# Designing a minibinder against a MoaD/ThiS family protein

The target is a MoaD/ThiS family protein from Chloroflexota.

Target sequence: MPITVRLSDLLQTVAGIRGPLSITGHTPAECLQNLTAQYPRLRSWLYDEKGHLKPQIWLLVNGERIYATEMQRPLGEGDELFVIVAVLGG

Starting binder: MSLEEEKKKLKEMYEIFKAARKDFEEFKKFFEKFGDGDSEEELEEMYESMLDFLFDGLEDFLEEQ

Folding the sequences together gives this model.
Amino acid sequence: MPITVRLSDLLQTVAGIRGPLSITGHTPAECLQNLTAQYPRLRSWLYDEKGHLKPQIWLLVNGERIYATEMQRPLGEGDELFVIVAVLGG
Amino acid sequence: MSLEEEKKKLKEMYEIFKAARKDFEEFKKFFEKFGDGDSEEELEEMYESMLDFLFDGLEDFLEEQ
């Protein structure tokens, strides 16, 4: 099912796109997998060498931040996934 | 391998730096609204986090074939 995926300005620039994307996925993990498959340049900006999301990457589902333990959470039609660069480190 | 290809890559890097600066400024405004502790230490951590992210991403970007 199509999910609306939005990217922060930096990530949009890296991917070479503008505006929201329609990405197929049933979970945030699937959406990110398909996103990076379509825009391979994003992969090294989102993930470290071990395949974990970089600490500066925040994921929001309908405006609510989700964490690594929620990556298999089901998504529904009309849901929005926002991928942002958060410079507030730990 | 041409000068035009090098200019294109530099222009892409410039656009990436500009976009990162915009994201940083947006986040800084958010921090100022929630910043109960206006400490040099927190600002330094923000800059270090941004630099780490940019170096990691640009290093791979520059190694693309």

All structures and binding effects here are computed predictions that experiments would need to confirm.

## Trial 1: Ala19 to Asp, Asp23 to Glu, Asp52 to Glu

On the binder's first helix, Ala19 rests against the target's Asp9 and Leu10, while Asp23 hydrogen-bonds to their backbone and to Ser8. Asp52, on the second helix, grazes the target's Gln56.

Under these substitutions, predicted binding is essentially unaffected, so the starting design remains the current lead. Asp19 gains a hydrogen bond to the target's Thr13 and a salt bridge to Arg18. Glu23 keeps only its bond to Leu10, however, and nearby packing thins, so gains and losses may cancel.

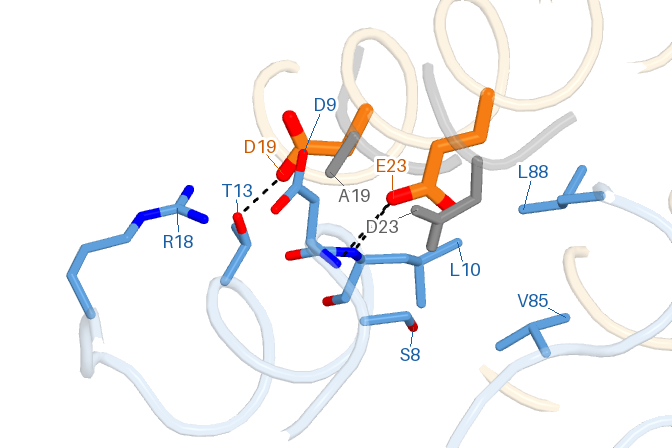
Asp23 to Glu and Ala19 to Asp near the target's Ser8, Asp9, Leu10, Thr13 and Arg18, with old side chains gray, new ones orange and target residues blue. Throughout, dashed lines are the polar contacts of just the one model drawn; the description keeps to bonds found in a majority of the models.

## Trial 2: Ile16 to Gly, Ser49 to Arg, Phe53 to Tyr

Ile16 touches the target's Val14 and Trp45, and Ser49 hydrogen-bonds to Gln56. Phe53 sits among the target's Leu10, Trp45, Lys54, Gln56, Ile57 and Val85.

Applied to this binder, the substitutions yield a looser predicted complex and are dropped. No reliable pose emerges, but stripping away a hydrophobic side chain at 16 or adding a hydroxyl at 53 could be costly.

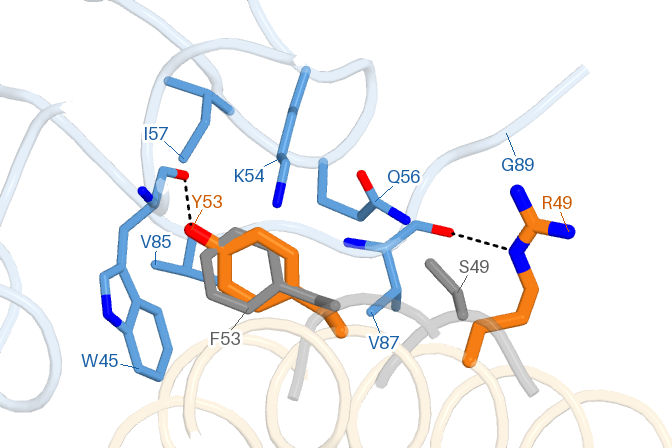
Phe53 to Tyr and Ser49 to Arg, with the target's Trp45, Gln56, Val85 and Val87.

## Trial 3: Glu15 to Gln, Lys22 to Tyr, Gly57 to Ile

Glu15 brushes the target's Thr13, Lys22 forms a salt bridge with Asp9, and Gly57 lies just within reach of Trp45 and Lys54.

The computed call: far worse, and the current lead stays. The binder cannot be placed with confidence. Tyrosine cannot supply the salt bridge, and isoleucine may need more room than glycine leaves.

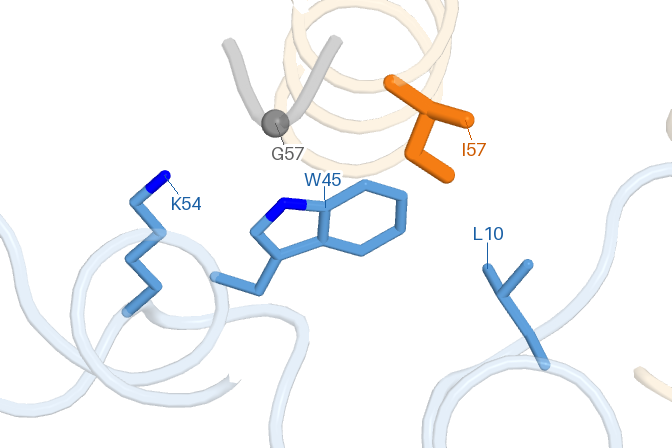
Gly57 to Ile beside the target's Leu10, Trp45 and Lys54.

## Trial 4: Phe27 to Met, Ser49 to Gly, Asp60 to Asn

Phe27 covers the target's Ala86, Val87 and Leu88. Ser49 bonds to the target's Gln56, and Asp60 leans on Ser44.

This set appears to have little effect on predicted binding and is not kept. Met27 retains Ala86 and Val87, Gly49 gives up the hydrogen bonds, and Asn60 still meets Ser44. A new contact between the binder's Met50 and the target's Val85 may offset the losses.

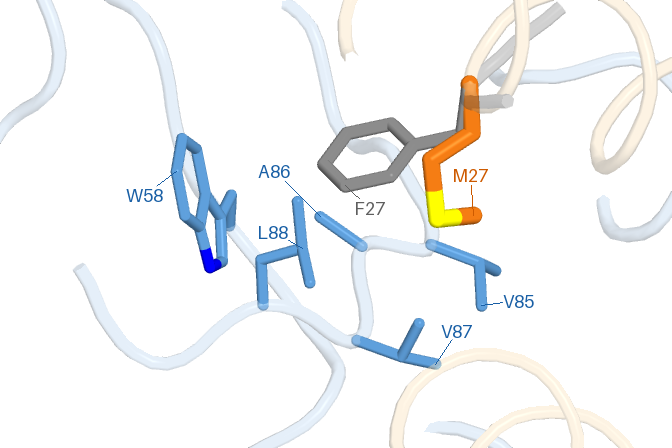
Phe27 to Met alongside the target's Ala86, Val87 and Leu88.

## Trial 5: Ala20 to Arg, Lys22 to Gly, Phe53 to Trp

Ala20 sits against the target's Leu10, Lys22 pairs with Asp9, and Phe53 occupies the patch between Trp45 and Val85.

Relative to the current lead, these substitutions make the predicted interaction much weaker, and they are discarded. With no dependable pose, crowding at 20 and 53 and the missing salt bridge are all possible causes.

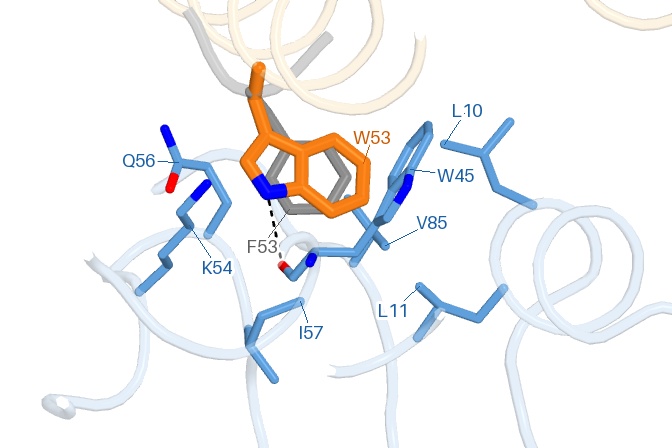
Phe53 to Trp among the target's Leu10, Trp45, Gln56 and Val85.

## Trial 6: Phe53 to Leu, Leu58 to Phe, Asp60 to Asn

All of these lie on the second helix. Phe53 and Leu58 both touch the target's Trp45, and Asp60 touches Ser44.

Under these substitutions, predicted binding is better, and the variant becomes the current lead. Leu53 makes a narrower contact, with the target's Gln56 and Val85, while Phe58 meets Trp45 and Asn60 stays on Ser44. The binder's Glu45 also reaches the target's Gly89. Moving the aromatic ring along the helix may improve the fit, though no single substitution can claim the gain.

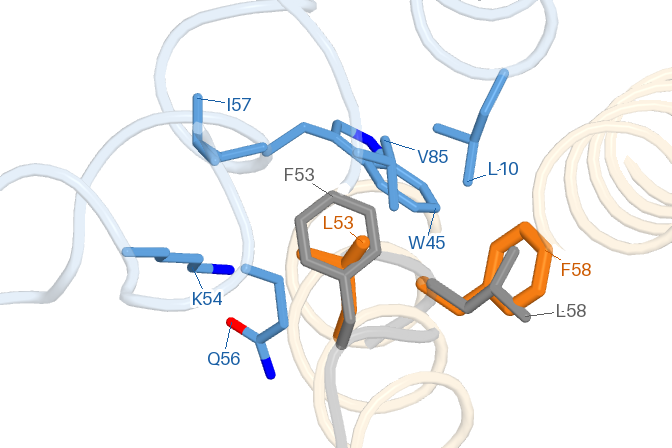
Phe53 to Leu and Leu58 to Phe around the target's Trp45, Gln56 and Val85.

## Trial 7: Ala19 to Lys, Glu45 to Thr, Glu64 to Asp

Ala19 touches the target's Asp9, and Glu45 touches Gly89. Glu64, in the binder's tail, forms a salt bridge with the target's Arg41.

These substitutions yield a far looser binder in the prediction and are set aside. No trustworthy pose shows why. Lysine may fit poorly at 19, or the shorter aspartate may struggle to reach Arg41.

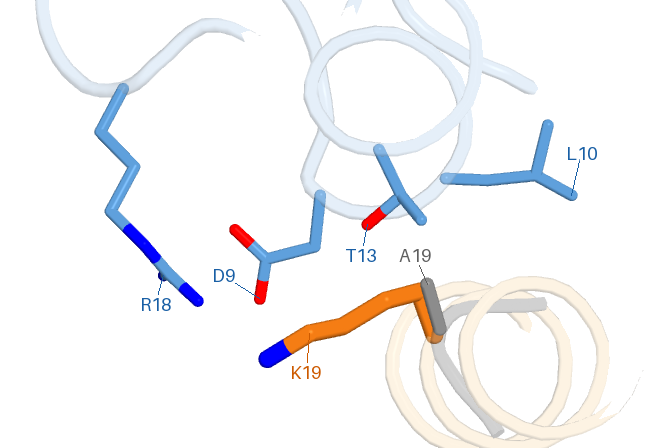
Ala19 to Lys near the target's Asp9, Leu10, Thr13 and Arg18.

## Trial 8: Lys22 to Arg, Glu26 to Lys, Tyr47 to Gln

In the current lead, Lys22 only skims the target's Asp9. Neither Glu26 nor Tyr47 has a lasting contact with the target.

The predicted call: better, and all three carry forward. Arg22 forms a salt bridge with Asp9, while Lys26 and Gln47 remain uninvolved and the binder's Glu45 leaves the target's Gly89. Arginine's reach plausibly helps, as might a more positive surface near that aspartate.

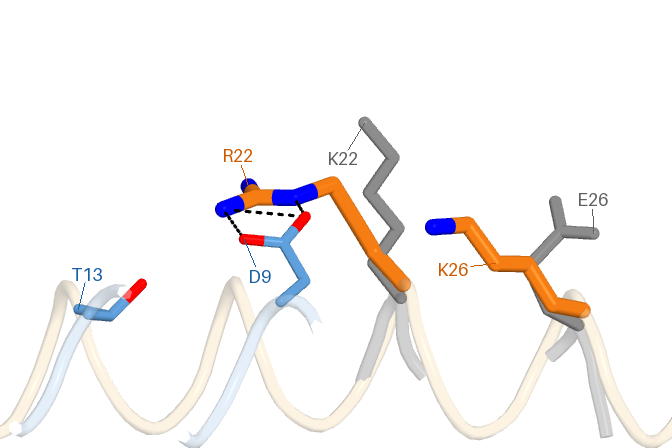
Lys22 to Arg and Glu26 to Lys, with the target's Asp9 and Thr13.

## Trial 9: Asp23 to Glu, Phe31 to Tyr

Asp23 hydrogen-bonds to the target's Ser8 and the backbone of Asp9 and Leu10, despite sitting near Asp9's negative charge. Phe31 touches the target's Leu88.

The pair appears to impair predicted binding, so the current lead holds. Glu23 preserves the hydrogen bonds, but Tyr31 leaves Leu88 and the binder's Phe24 leaves Val87. Looser packing along this hydrophobic target loop may be responsible.

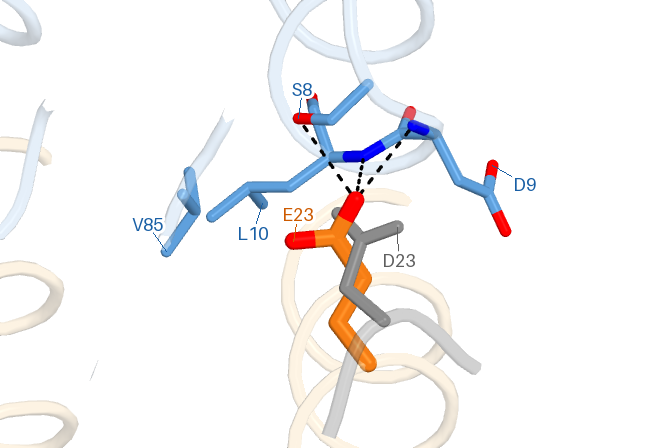
Asp23 to Glu beside the target's Ser8, Asp9 and Leu10.

## Trial 10: Glu15 to Leu, Ala19 to Asn, Leu54 to Phe

Glu15 is at the edge of the target's Thr13, Ala19 touches Asp9 and Thr13, and Leu54 rests on Trp45.

Compared with the current lead, the modelled interaction is much weaker, and nothing is kept. The pose is too uncertain to explain this, although another ring near Trp45 could overcrowd the site.

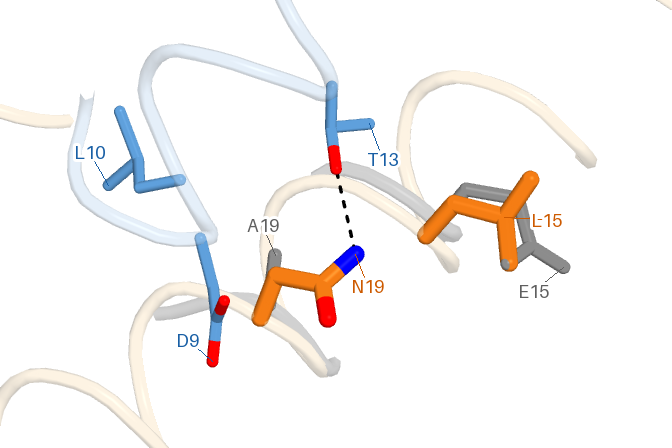
Ala19 to Asn and Glu15 to Leu near the target's Asp9, Leu10 and Thr13.

## Trial 11: Ala19 to Val, Phe61 to Ile

Ala19 lies against the target's Asp9 and Thr13, and Phe61 against Arg41.

With these substitutions, binding is predicted to be better, giving a new current lead. Val19 adds the target's Leu10 to its contacts, Ile61 stays on Arg41, and the binder's Leu53 now reaches Trp45. Compact hydrophobic side chains may settle the helices more snugly, even though the binder's Ala20 loses its contact and Asp23 some hydrogen bonds.

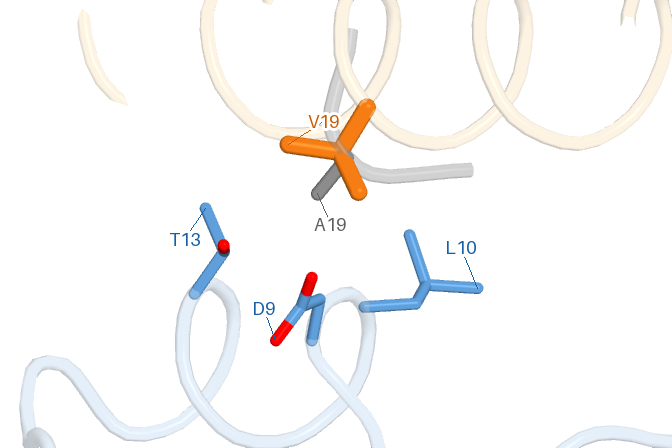
Ala19 to Val against the target's Asp9, Leu10 and Thr13.

## Trial 12: Glu6 to Leu, Val19 to Ala, Ser49 to Arg

Glu6 makes no steady contact. Val19 touches the target's Asp9, Leu10 and Thr13, and Ser49 bonds through its backbone to Gln56.

Applied to this binder, the set yields a tighter predicted complex and is adopted. Arg49 keeps the Gln56 bond, adds hydrogen bonds to the target's backbone at Pro55 and Leu88, and lies along Val87 and Leu88. Leu6 stays clear of the target, and Ala19 gives up Leu10, which the binder's Ile16 and Ala20 pick up. Arginine's long stem and hydrogen-bonding tip make it the likeliest contributor, suggesting that trial 2 suffered from its other substitutions.

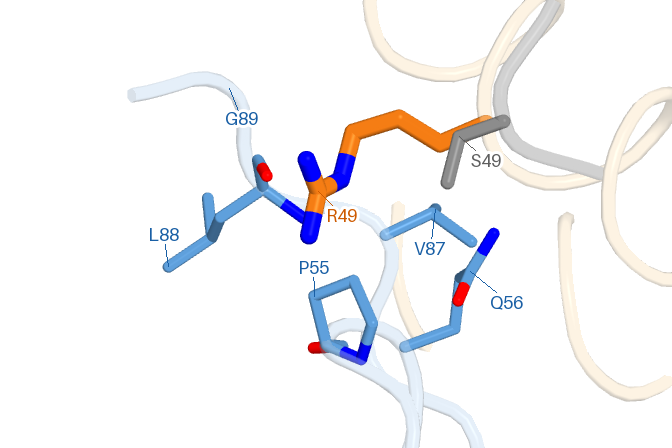
Ser49 to Arg among the target's Pro55, Gln56, Val87 and Leu88.

## Trial 13: Phe24 to Ile, Gly57 to Ala, Glu64 to Arg

Phe24 touches the target's Val87, Gly57 is just beside Trp45, and Glu64 pairs with Arg41.

The computed verdict: far worse, leaving the current lead in place. Ile24 loses Val87, and Arg64 puts a positive charge next to Arg41. Ala57 meets Trp45, but the binder's Phe58 loses it, hinting that even a methyl group here disturbs the packing.

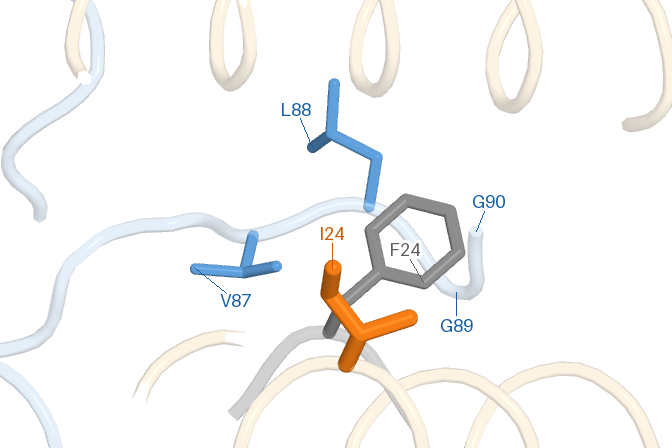
Phe24 to Ile near the target's Val87 and Leu88.

## Trial 14: Ile16 to Thr, Phe27 to Leu, Ile61 to Val

Ile16 contacts the target's Leu10, Val14 and Trp45, and Phe27 spans Ala86 to Leu88. Ile61 lightly touches the target's Arg41 and Trp45.

These substitutions appear to impair predicted binding severely and are dropped. Thr16 loses Val14, Leu27 keeps only Ala86, and Val61 has no steady contact. Each side chain is smaller, so the combined loss of hydrophobic coverage is a likely cause.

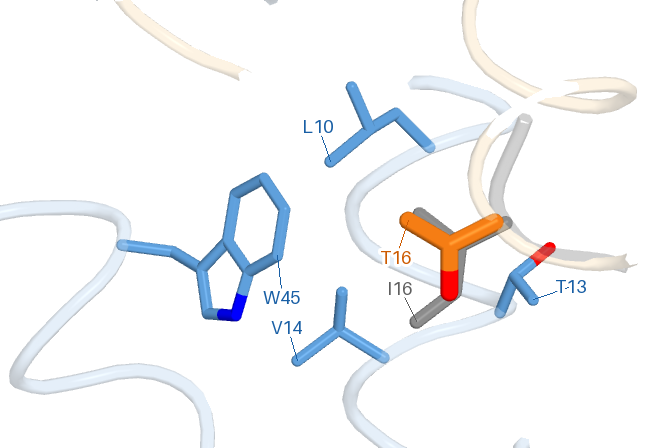
Ile16 to Thr beside the target's Leu10, Val14 and Trp45.

## Trial 15: Ala20 to Val, Asp23 to Ser, Phe31 to Trp

Ala20 touches the target's Leu10, Asp23 hydrogen-bonds along Ser8 to Leu10, and Phe31 meets Leu88.

Relative to the current lead, the expected interaction is much weaker, so the variant is not kept. Val20 still touches Leu10, but Ser23 loses the hydrogen bonds and Trp31 comes away from Leu88. Neighboring contacts also slip, suggesting that the first helix sits less well.

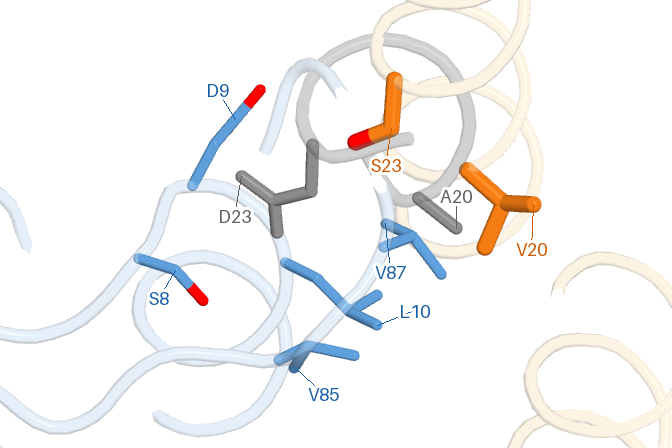
Asp23 to Ser and Ala20 to Val near the target's Ser8, Asp9 and Leu10.

## Trial 16: Ala20 to Pro, Arg49 to Lys, Leu54 to Pro

Ala20 rests on the target's Leu10 and Leu54 on Trp45, while Arg49 bonds to Pro55, Gln56 and Leu88.

Under these substitutions, predicted binding is far worse, and the current lead stands. No convincing pose is found. A proline in each helix probably disrupts the fold, so the trial says little about lysine at 49.

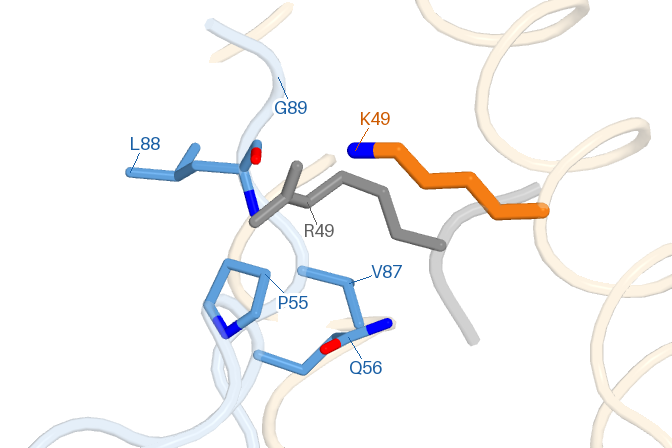
Arg49 to Lys, laid onto the earlier design's pose, with the target's Pro55, Gln56, Val87 and Leu88.

## Trial 17: Ala19 to Val, Phe27 to Met, Phe31 to Ala

Ala19 touches the target's Asp9 and Thr13, Phe27 covers Ala86 to Leu88, and Phe31 meets Leu88.

Together these yield a tighter binder in the prediction, and all are kept. Val19 regains the target's Leu10, Met27 preserves its predecessor's contacts, and Ala31 only grazes Leu88. The binder's Arg49 gains a hydrogen bond to the backbone of the target's Val87, while Asp23 lets go of Ser8. Less bulk at 27 and 31 may let the target loop fit more comfortably.

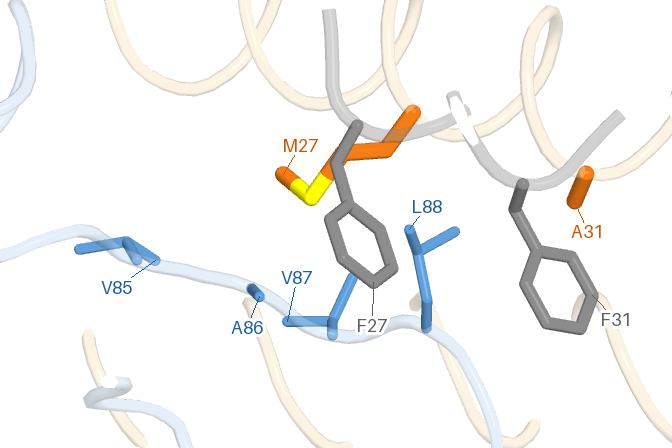
Phe27 to Met and Phe31 to Ala along the target's Ala86, Val87 and Leu88.

## What this target wants from a binder

The design from trial 17 is the best overall, with a confidently modelled interface and far better predicted binding than the start.

Final binder: MSLEELKKKLKEMYEIFKVARRDFEKMKKFAEKFGDGDSEEELEEMQERMLDLLFDGFENILEEQ

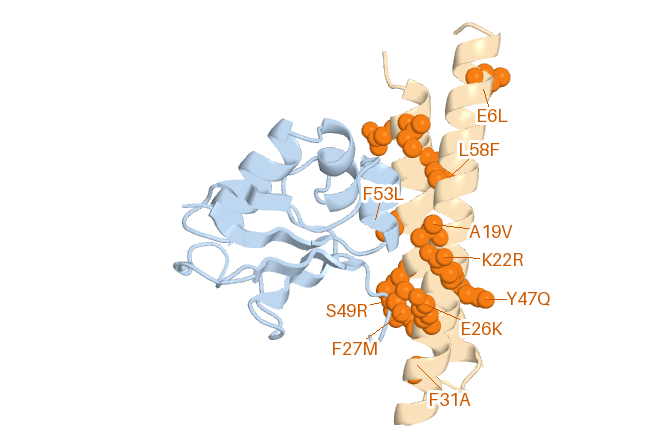
The final complex, with the target pale blue, the binder pale orange and side chains that differ from the start as orange spheres.

The predictions favor close hydrophobic packing on the target's Leu10, Val14 and Trp45. The binder supplies this with Ile16, small residues at 19 and 20, leucines at 53 and 54, and Phe58, with glycine at 57 apparently leaving room. Along the target's Ala86 to Leu88, they favor Phe24 and a far-reaching hydrophobic residue such as Met27, supported by Phe30, Met46 and Met50. Position 31 can be small.

Around this core, the favored binder has Arg49 bonding to the target's backbone and Arg22 pairing with Asp9. Its Glu12 and Glu64 meet the target's Arg41, which Ile61 also touches, and its Asp56 pairs with Lys54. No replacement for the binder's Asp23 appears in an improved design, although its hydrogen bonds are absent from the final model.

The predictions disfavor sets that enlarge binder positions 20 or 57, put larger rings at 31 or 53, shrink Ile16, place a positive charge by the target's Arg41, or insert proline into a helix. Because every trial combines substitutions, these preferences are inferences from groups of changes.